How do you grip a patch of protein that offers few large hydrophobic side chains? This site is mostly loop, with prolines and a valine lying among amides, charged groups and exposed backbone, so a binder has to cover small nonpolar surfaces while satisfying the polar groups around them.

The target is a DUF1573 domain-containing protein from a Bacteroidia bacterium, possibly just one domain of it: MLSLKKIIFGSFLLVTVISALKAQPVSTELIDPMAADLKFEKDTIKYGLLENDADGWRTMKFKNTGKSPLVIQNVHGECGCTTAKDGDTKTWTQEPVAPGKWGTIKVHFDTKRTGPFVKRVFVESNAKNPKMEFMIKGEIKAPKPNGVNTPTISPAPGPQKKLPSIKAKKP

The starting binder is a nanobody (VHH): QVQLQESGGGLVQPGGSLRLSCAASGDVSSILIIGWYRQSPGKQRELVATIDSYGSTLHVYSVKGRFTISRENAKNAWYLQMNSLKPEDTGVYYCHAFLRSGRSSWGQGTQVTVSS

Computed backbone of the complex, before any changes:
Amino acid sequence: MLSLKKIIFGSFLLVTVISALKAQPVSTELIDPMAADLKFEKDTIKYGLLENDADGWRTMKFKNTGKSPLVIQNVHGECGCTTAKDGDTKTWTQEPVAPGKWGTIKVHFDTKRTGPFVKRVFVESNAKNPKMEFMIKGEIKAPKPNGVNTPTISPAPGPQKKLPSIKAKKP
Amino acid sequence: QVQLQESGGGLVQPGGSLRLSCAASGDVSSILIIGWYRQSPGKQRELVATIDSYGSTLHVYSVKGRFTISRENAKNAWYLQMNSLKPEDTGVYYCHAFLRSGRSSWGQGTQVTVSS
């Protein structure tokens, strides 16, 4: 008078075993929703057309759009022509940037390099995308001739003594 | 609300080691990040390393592999172990607390001098 309740679970086993197998969960829905998140104000700094040896400093603003403090570990350009330091001083925000707040990265392009340029600036941080980049671009004119030579406006008369141009650096 | 006191600085020869300590008092549960910063002569204060409240660390590349930031929860203390010291590491080292409020607290600093 007692065996009815024991039968119920015996037959149920076969059907469920087959569909239980998910391979490994793909995993990472582990993007920490509390992570810091870095967003640049723009993707590219446009220098425009500049004279040779013009001021090469520009500033990129960035915002912490995440939920935890953002710390910049490093900033570097893709070549020695592009830096984020002034001498040995790093030129980006050194303290943590709170959620919703802005920081800055000051970059320098060597404007003695004549011609058009398009360069990447790499930014490493504790953000959820720890390696990000932005671009700088512009064009640098050829150097002006040494100031000791006046353009040869031909003077109608009078001998002009033309000295060879000297490689003088002007301050 | 949070007060920090550094210790452990001194004079050391190149290749030597020092351990800096940072003790916190006050509302220490408000600390989100502890950082070590340094100021070399004639330069601005720069980041060296951070540790967050979960123990995750970040070291700047000039010290990576030589310096290690760590935490001792039972003492509300943080450390910077500095190995293979170079003259370029000379400066005043500051402990910094970034707080949940978004405010910061700084220690008074401890001098580290690396010279022969």

Residues are numbered sequentially along each chain, not by an antibody scheme. All structures and effects here come from comparing computed models, and none is measured. Each step mutates the baseline, meaning the best design so far.

The first step is L32I in CDR1, where the leucine rests against target P69. The mutation is predicted to weaken binding sharply, and it is dropped. The variant has no reliable pose. Isoleucine branches closer to the backbone than leucine, which may fit poorly in the loop as it stands.

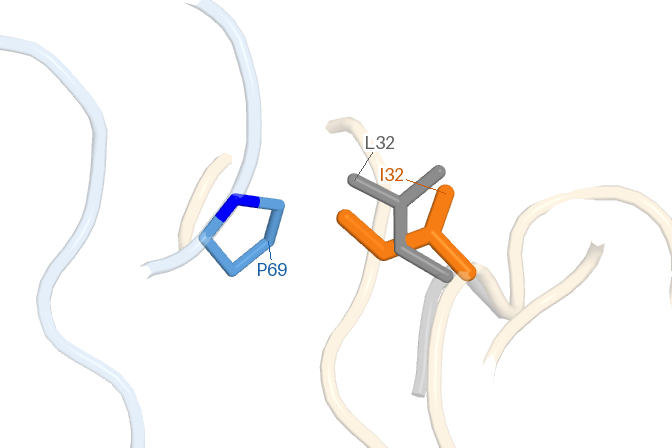
L32I overlaid on the earlier pose near target P69, with the old side chain gray, the new one orange and the target blue. Each close-up shows one of several predicted models, with close polar atoms joined by dashes; the description keeps to bonds found in a majority of the models.

Next is L58M in CDR2, replacing a leucine that lies against V71 and Q73 of the target. The modelled interaction gets much weaker, with no trustworthy placement of the binder. Methionine is similarly greasy but unbranched and more flexible, so shape probably matters here.

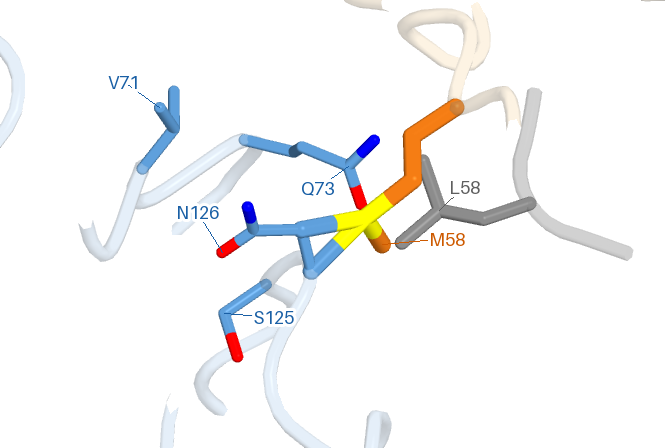
L58M beside target V71, Q73, S125 and N126.

F98M changes a CDR3 phenylalanine that covers target P69, P96 and A98. This variant is far less likely to bind, by the model, and its position is uncertain. Aromatic faces stack well on proline rings, which a flexible thioether presumably cannot imitate.

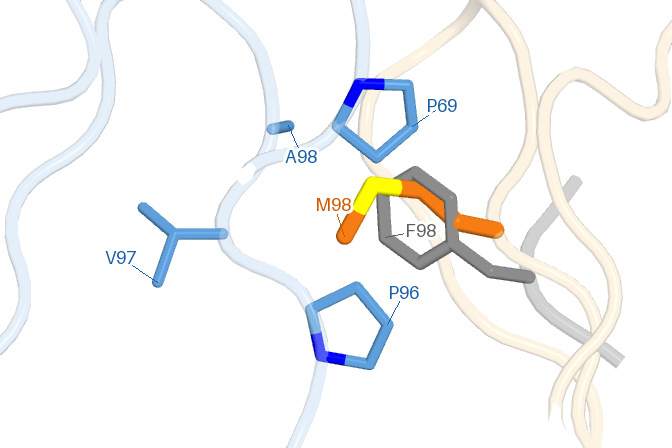
F98M with target P69, P96, V97 and A98.

D52N alters a CDR2 aspartate that has no consistent contact with the target. The result is expected to be a much weaker binder. No convincing pose emerges, and the contacts don't explain why.

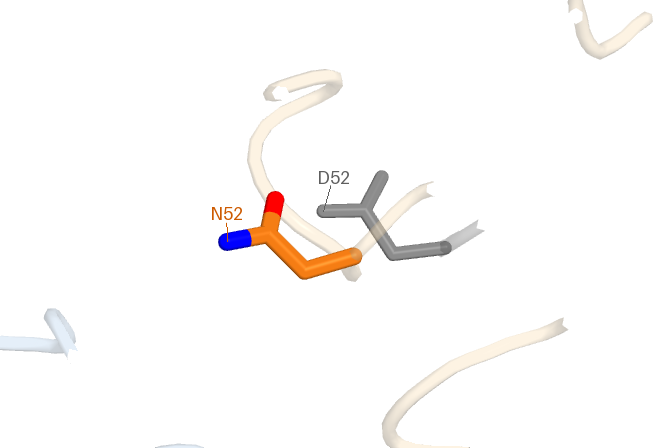
D52N, with no target residue near enough to be drawn.

Back in CDR1, I33L swaps an isoleucine that touches target P69. The modelled interaction gets stronger, and I33L joins the baseline. Leucine keeps P69 and also reaches target P96. Moving the branch outward likely lets one side chain span both prolines.

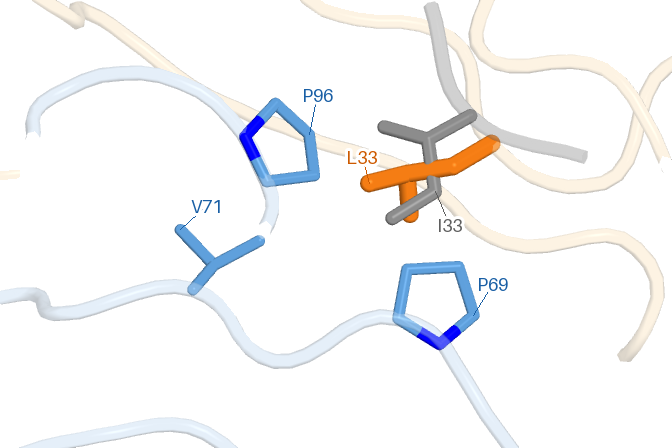
I33L among target P69, V71 and P96.

L33E then puts a carboxylate in place of that leucine on the two prolines. Predicted binding weakens drastically, so leucine stays. There is no dependable pose, plausibly because a charge pressed against proline rings loses its water and finds no partner.

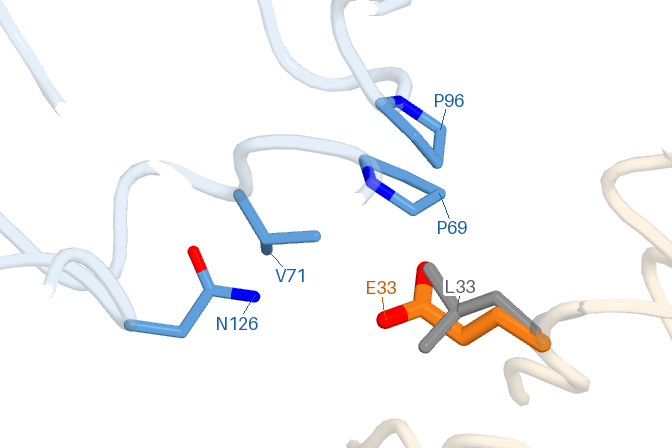
L33E overlaid on the earlier pose, with target P69, V71, P96 and N126.

L58V shortens the CDR2 leucine, which in this baseline touches target N126 as well as V71 and Q73. By the model, binding becomes much less likely. Valine retains only Q73 and seems too short to reach the other two.

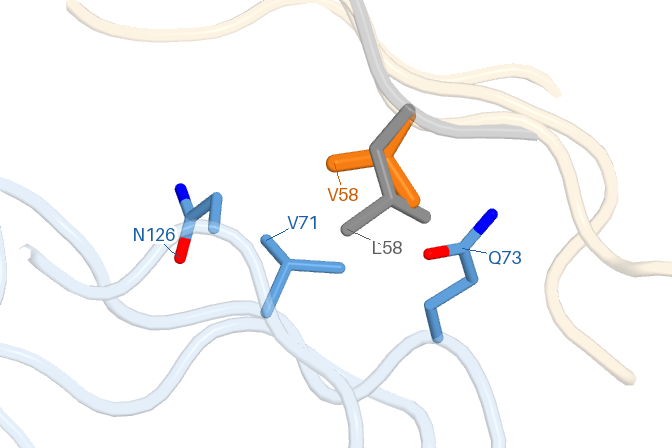
L58V near target V71, Q73 and N126, with the old binder overlaid on the new pose.

L58S replaces the same leucine, and its contacts with those three target residues, with a small polar side chain. It is expected to bind far more weakly. The model cannot place it with confidence, consistent with losing both reach and nonpolar surface.

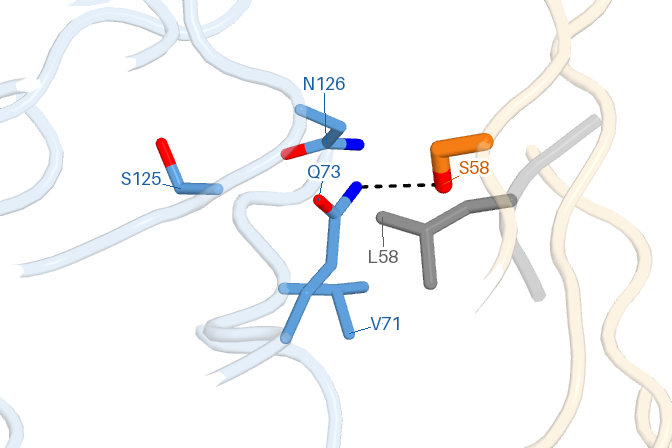
L58S with target V71, Q73, S125 and N126.

F98I trades the ring over target P69, P96 and A98 for a branched aliphatic group. A large weakening is predicted, and the pose is unresolved. As with methionine, hydrophobicity alone appears insufficient.

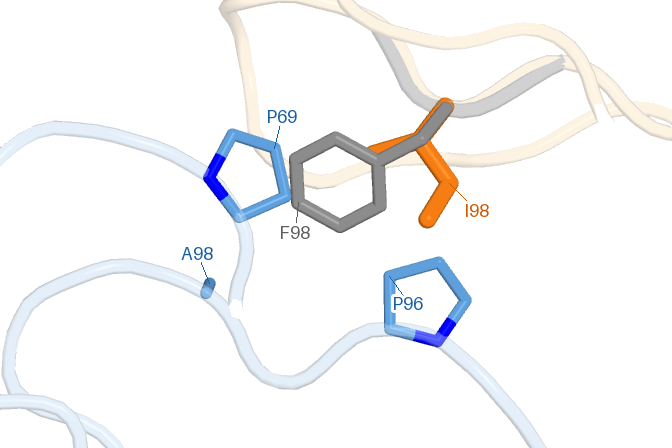
F98I overlaid on the earlier pose, by target P69, P96 and A98.

F98V puts a still smaller residue where the phenylalanine meets that trio. The modelled interaction gets far weaker, again without a credible pose. Valine probably leaves much of the proline surface uncovered.

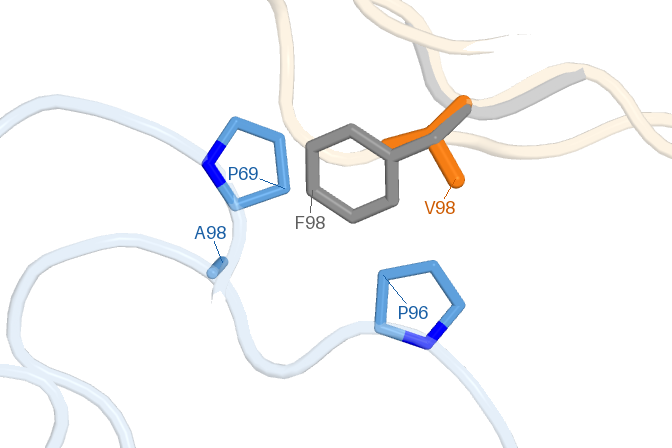
F98V overlaid on the earlier pose, facing target P69, P96 and A98.

T50A trims a CDR2 threonine that sits against target V71. Predicted binding is about unchanged, and the baseline keeps threonine. The binder adopts a different pose, with alanine touching target P69 instead. The threonine therefore looks dispensable, although the tie is between two different arrangements.

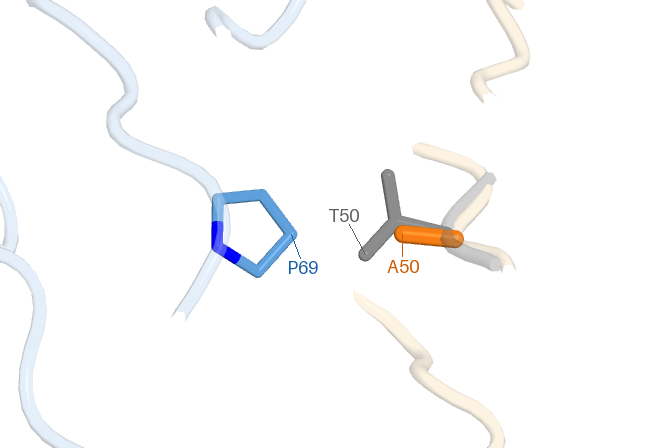
T50A near target P69, with the old binder overlaid on the new pose.

F98L tries leucine in place of the phenylalanine on target P69, P96 and A98. This is expected to be a much weaker binder. Leucine still touches all three, but the pose shifts. Backbone hydrogen bonds from binder L47 to target Q94 and from binder H59 to target Q73 disappear, as does the contact of binder T50 with target V71. The ring may thus hold the binder where those distant bonds can form.

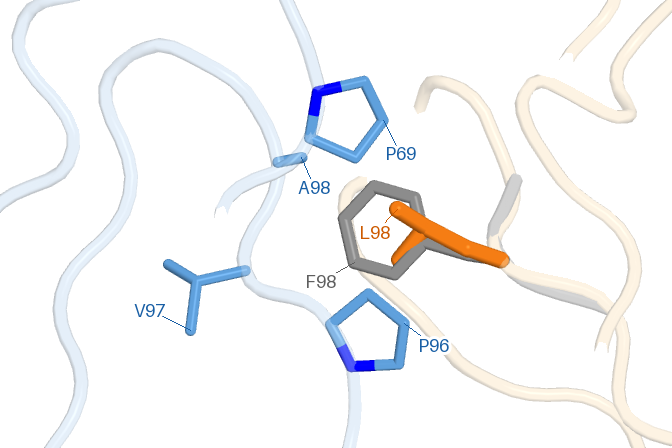
F98L with target P69, P96, V97 and A98, the old binder overlaid on the new pose.

L32I comes up again, now with L33 next door, and the outgoing leucine still rests on target P69. This time the mutation is predicted to strengthen binding, giving an I33L/L32I baseline. Isoleucine touches the same proline, so the contacts alone don't account for the gain. Only position 33 differs from the earlier attempt, which suggests that the two neighbours fit as a pair.

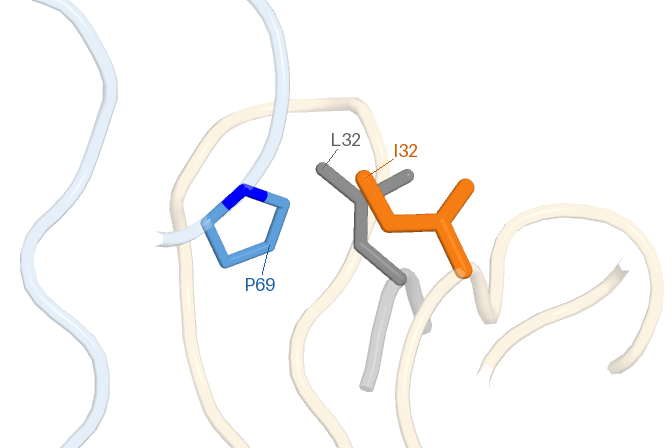
L32I against target P69.

L58Q places an amide where leucine meets target V71, Q73 and N126. The variant is far less likely to bind, by the model, and has no settled pose. Despite the target amides nearby, this spot seems to prefer leucine's branched nonpolar tip.

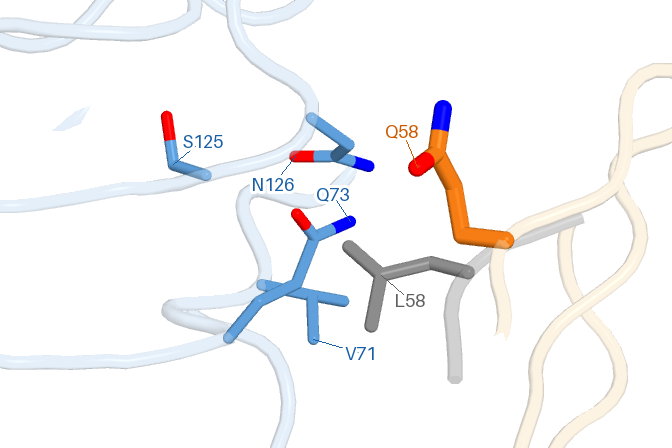
L58Q beside target V71, Q73, S125 and N126.

T50L enlarges the threonine lying against target V71. The modelled interaction gets much weaker, and no reliable pose remains. Since alanine is tolerated, crowding is a reasonable explanation.

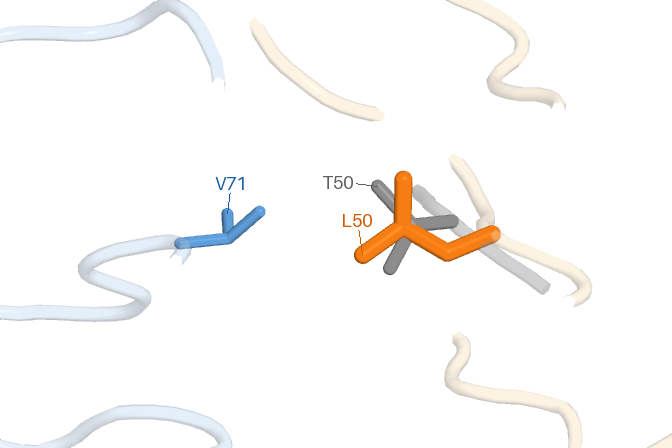
T50L next to target V71.

Y54R replaces a CDR2 tyrosine that only grazes target M34. It is expected to be a stronger binder and becomes the baseline. Arginine forms a salt bridge with target D32, and elsewhere binder Q44 gains a hydrogen bond to the backbone of target K90. The likely benefit is that a barely used ring gives way to a long cation that can reach an acid.

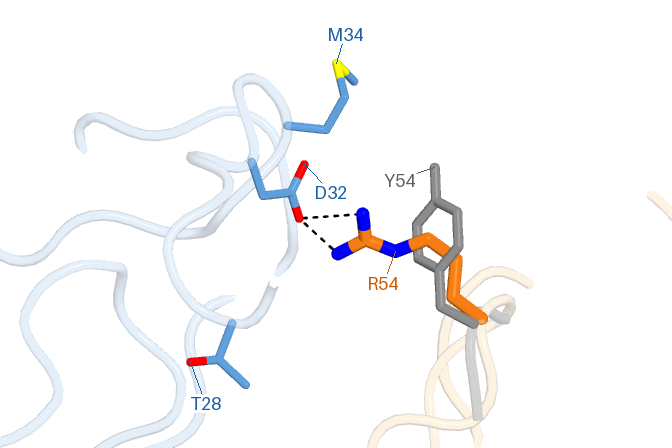
Y54R with target T28, D32 and M34.

The best design overall is L32I/L33/R54, or L32I/I33L/Y54R relative to the start. It has a confidently modelled interface and is predicted to bind far more strongly than the starting nanobody.

Its sequence is: QVQLQESGGGLVQPGGSLRLSCAASGDVSSIILIGWYRQSPGKQRELVATIDSRGSTLHVYSVKGRFTISRENAKNAWYLQMNSLKPEDTGVYYCHAFLRSGRSSWGQGTQVTVSS

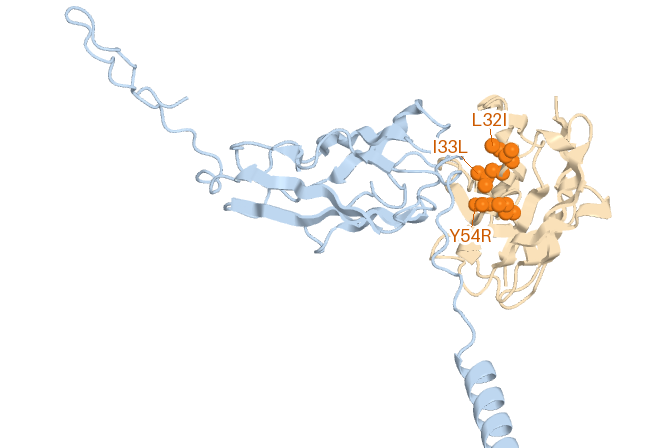
The final complex, with the target pale blue, the binder pale orange and the side chains that differ from the start as orange spheres.

So what does this target want? The predictions favor nonpolar cover of a particular shape over target P69 and P96: phenylalanine at binder 98, leucine at 33, and isoleucine at 32 once that leucine is present. They favor leucine at binder 58 against target V71, Q73 and N126, a small residue at 50, and arginine at 54 to pair with target D32.

The modelled interface also relies on contacts that no step mutates. Binder K43 and E46 form salt bridges with target D88 and K90, binder Y37 and L47 hydrogen-bond to target Q94, and binder H59 and Y61 to target Q73 and E124. Binder H96 and W106 rest on target P96 and E95.

In the binder, the predictions argue against aliphatic substitutes at 98, shorter, polar or unbranched residues at 58, an acid at 33, bulk at 50, and asparagine in place of D52. They also favor judging positions 32 and 33 together.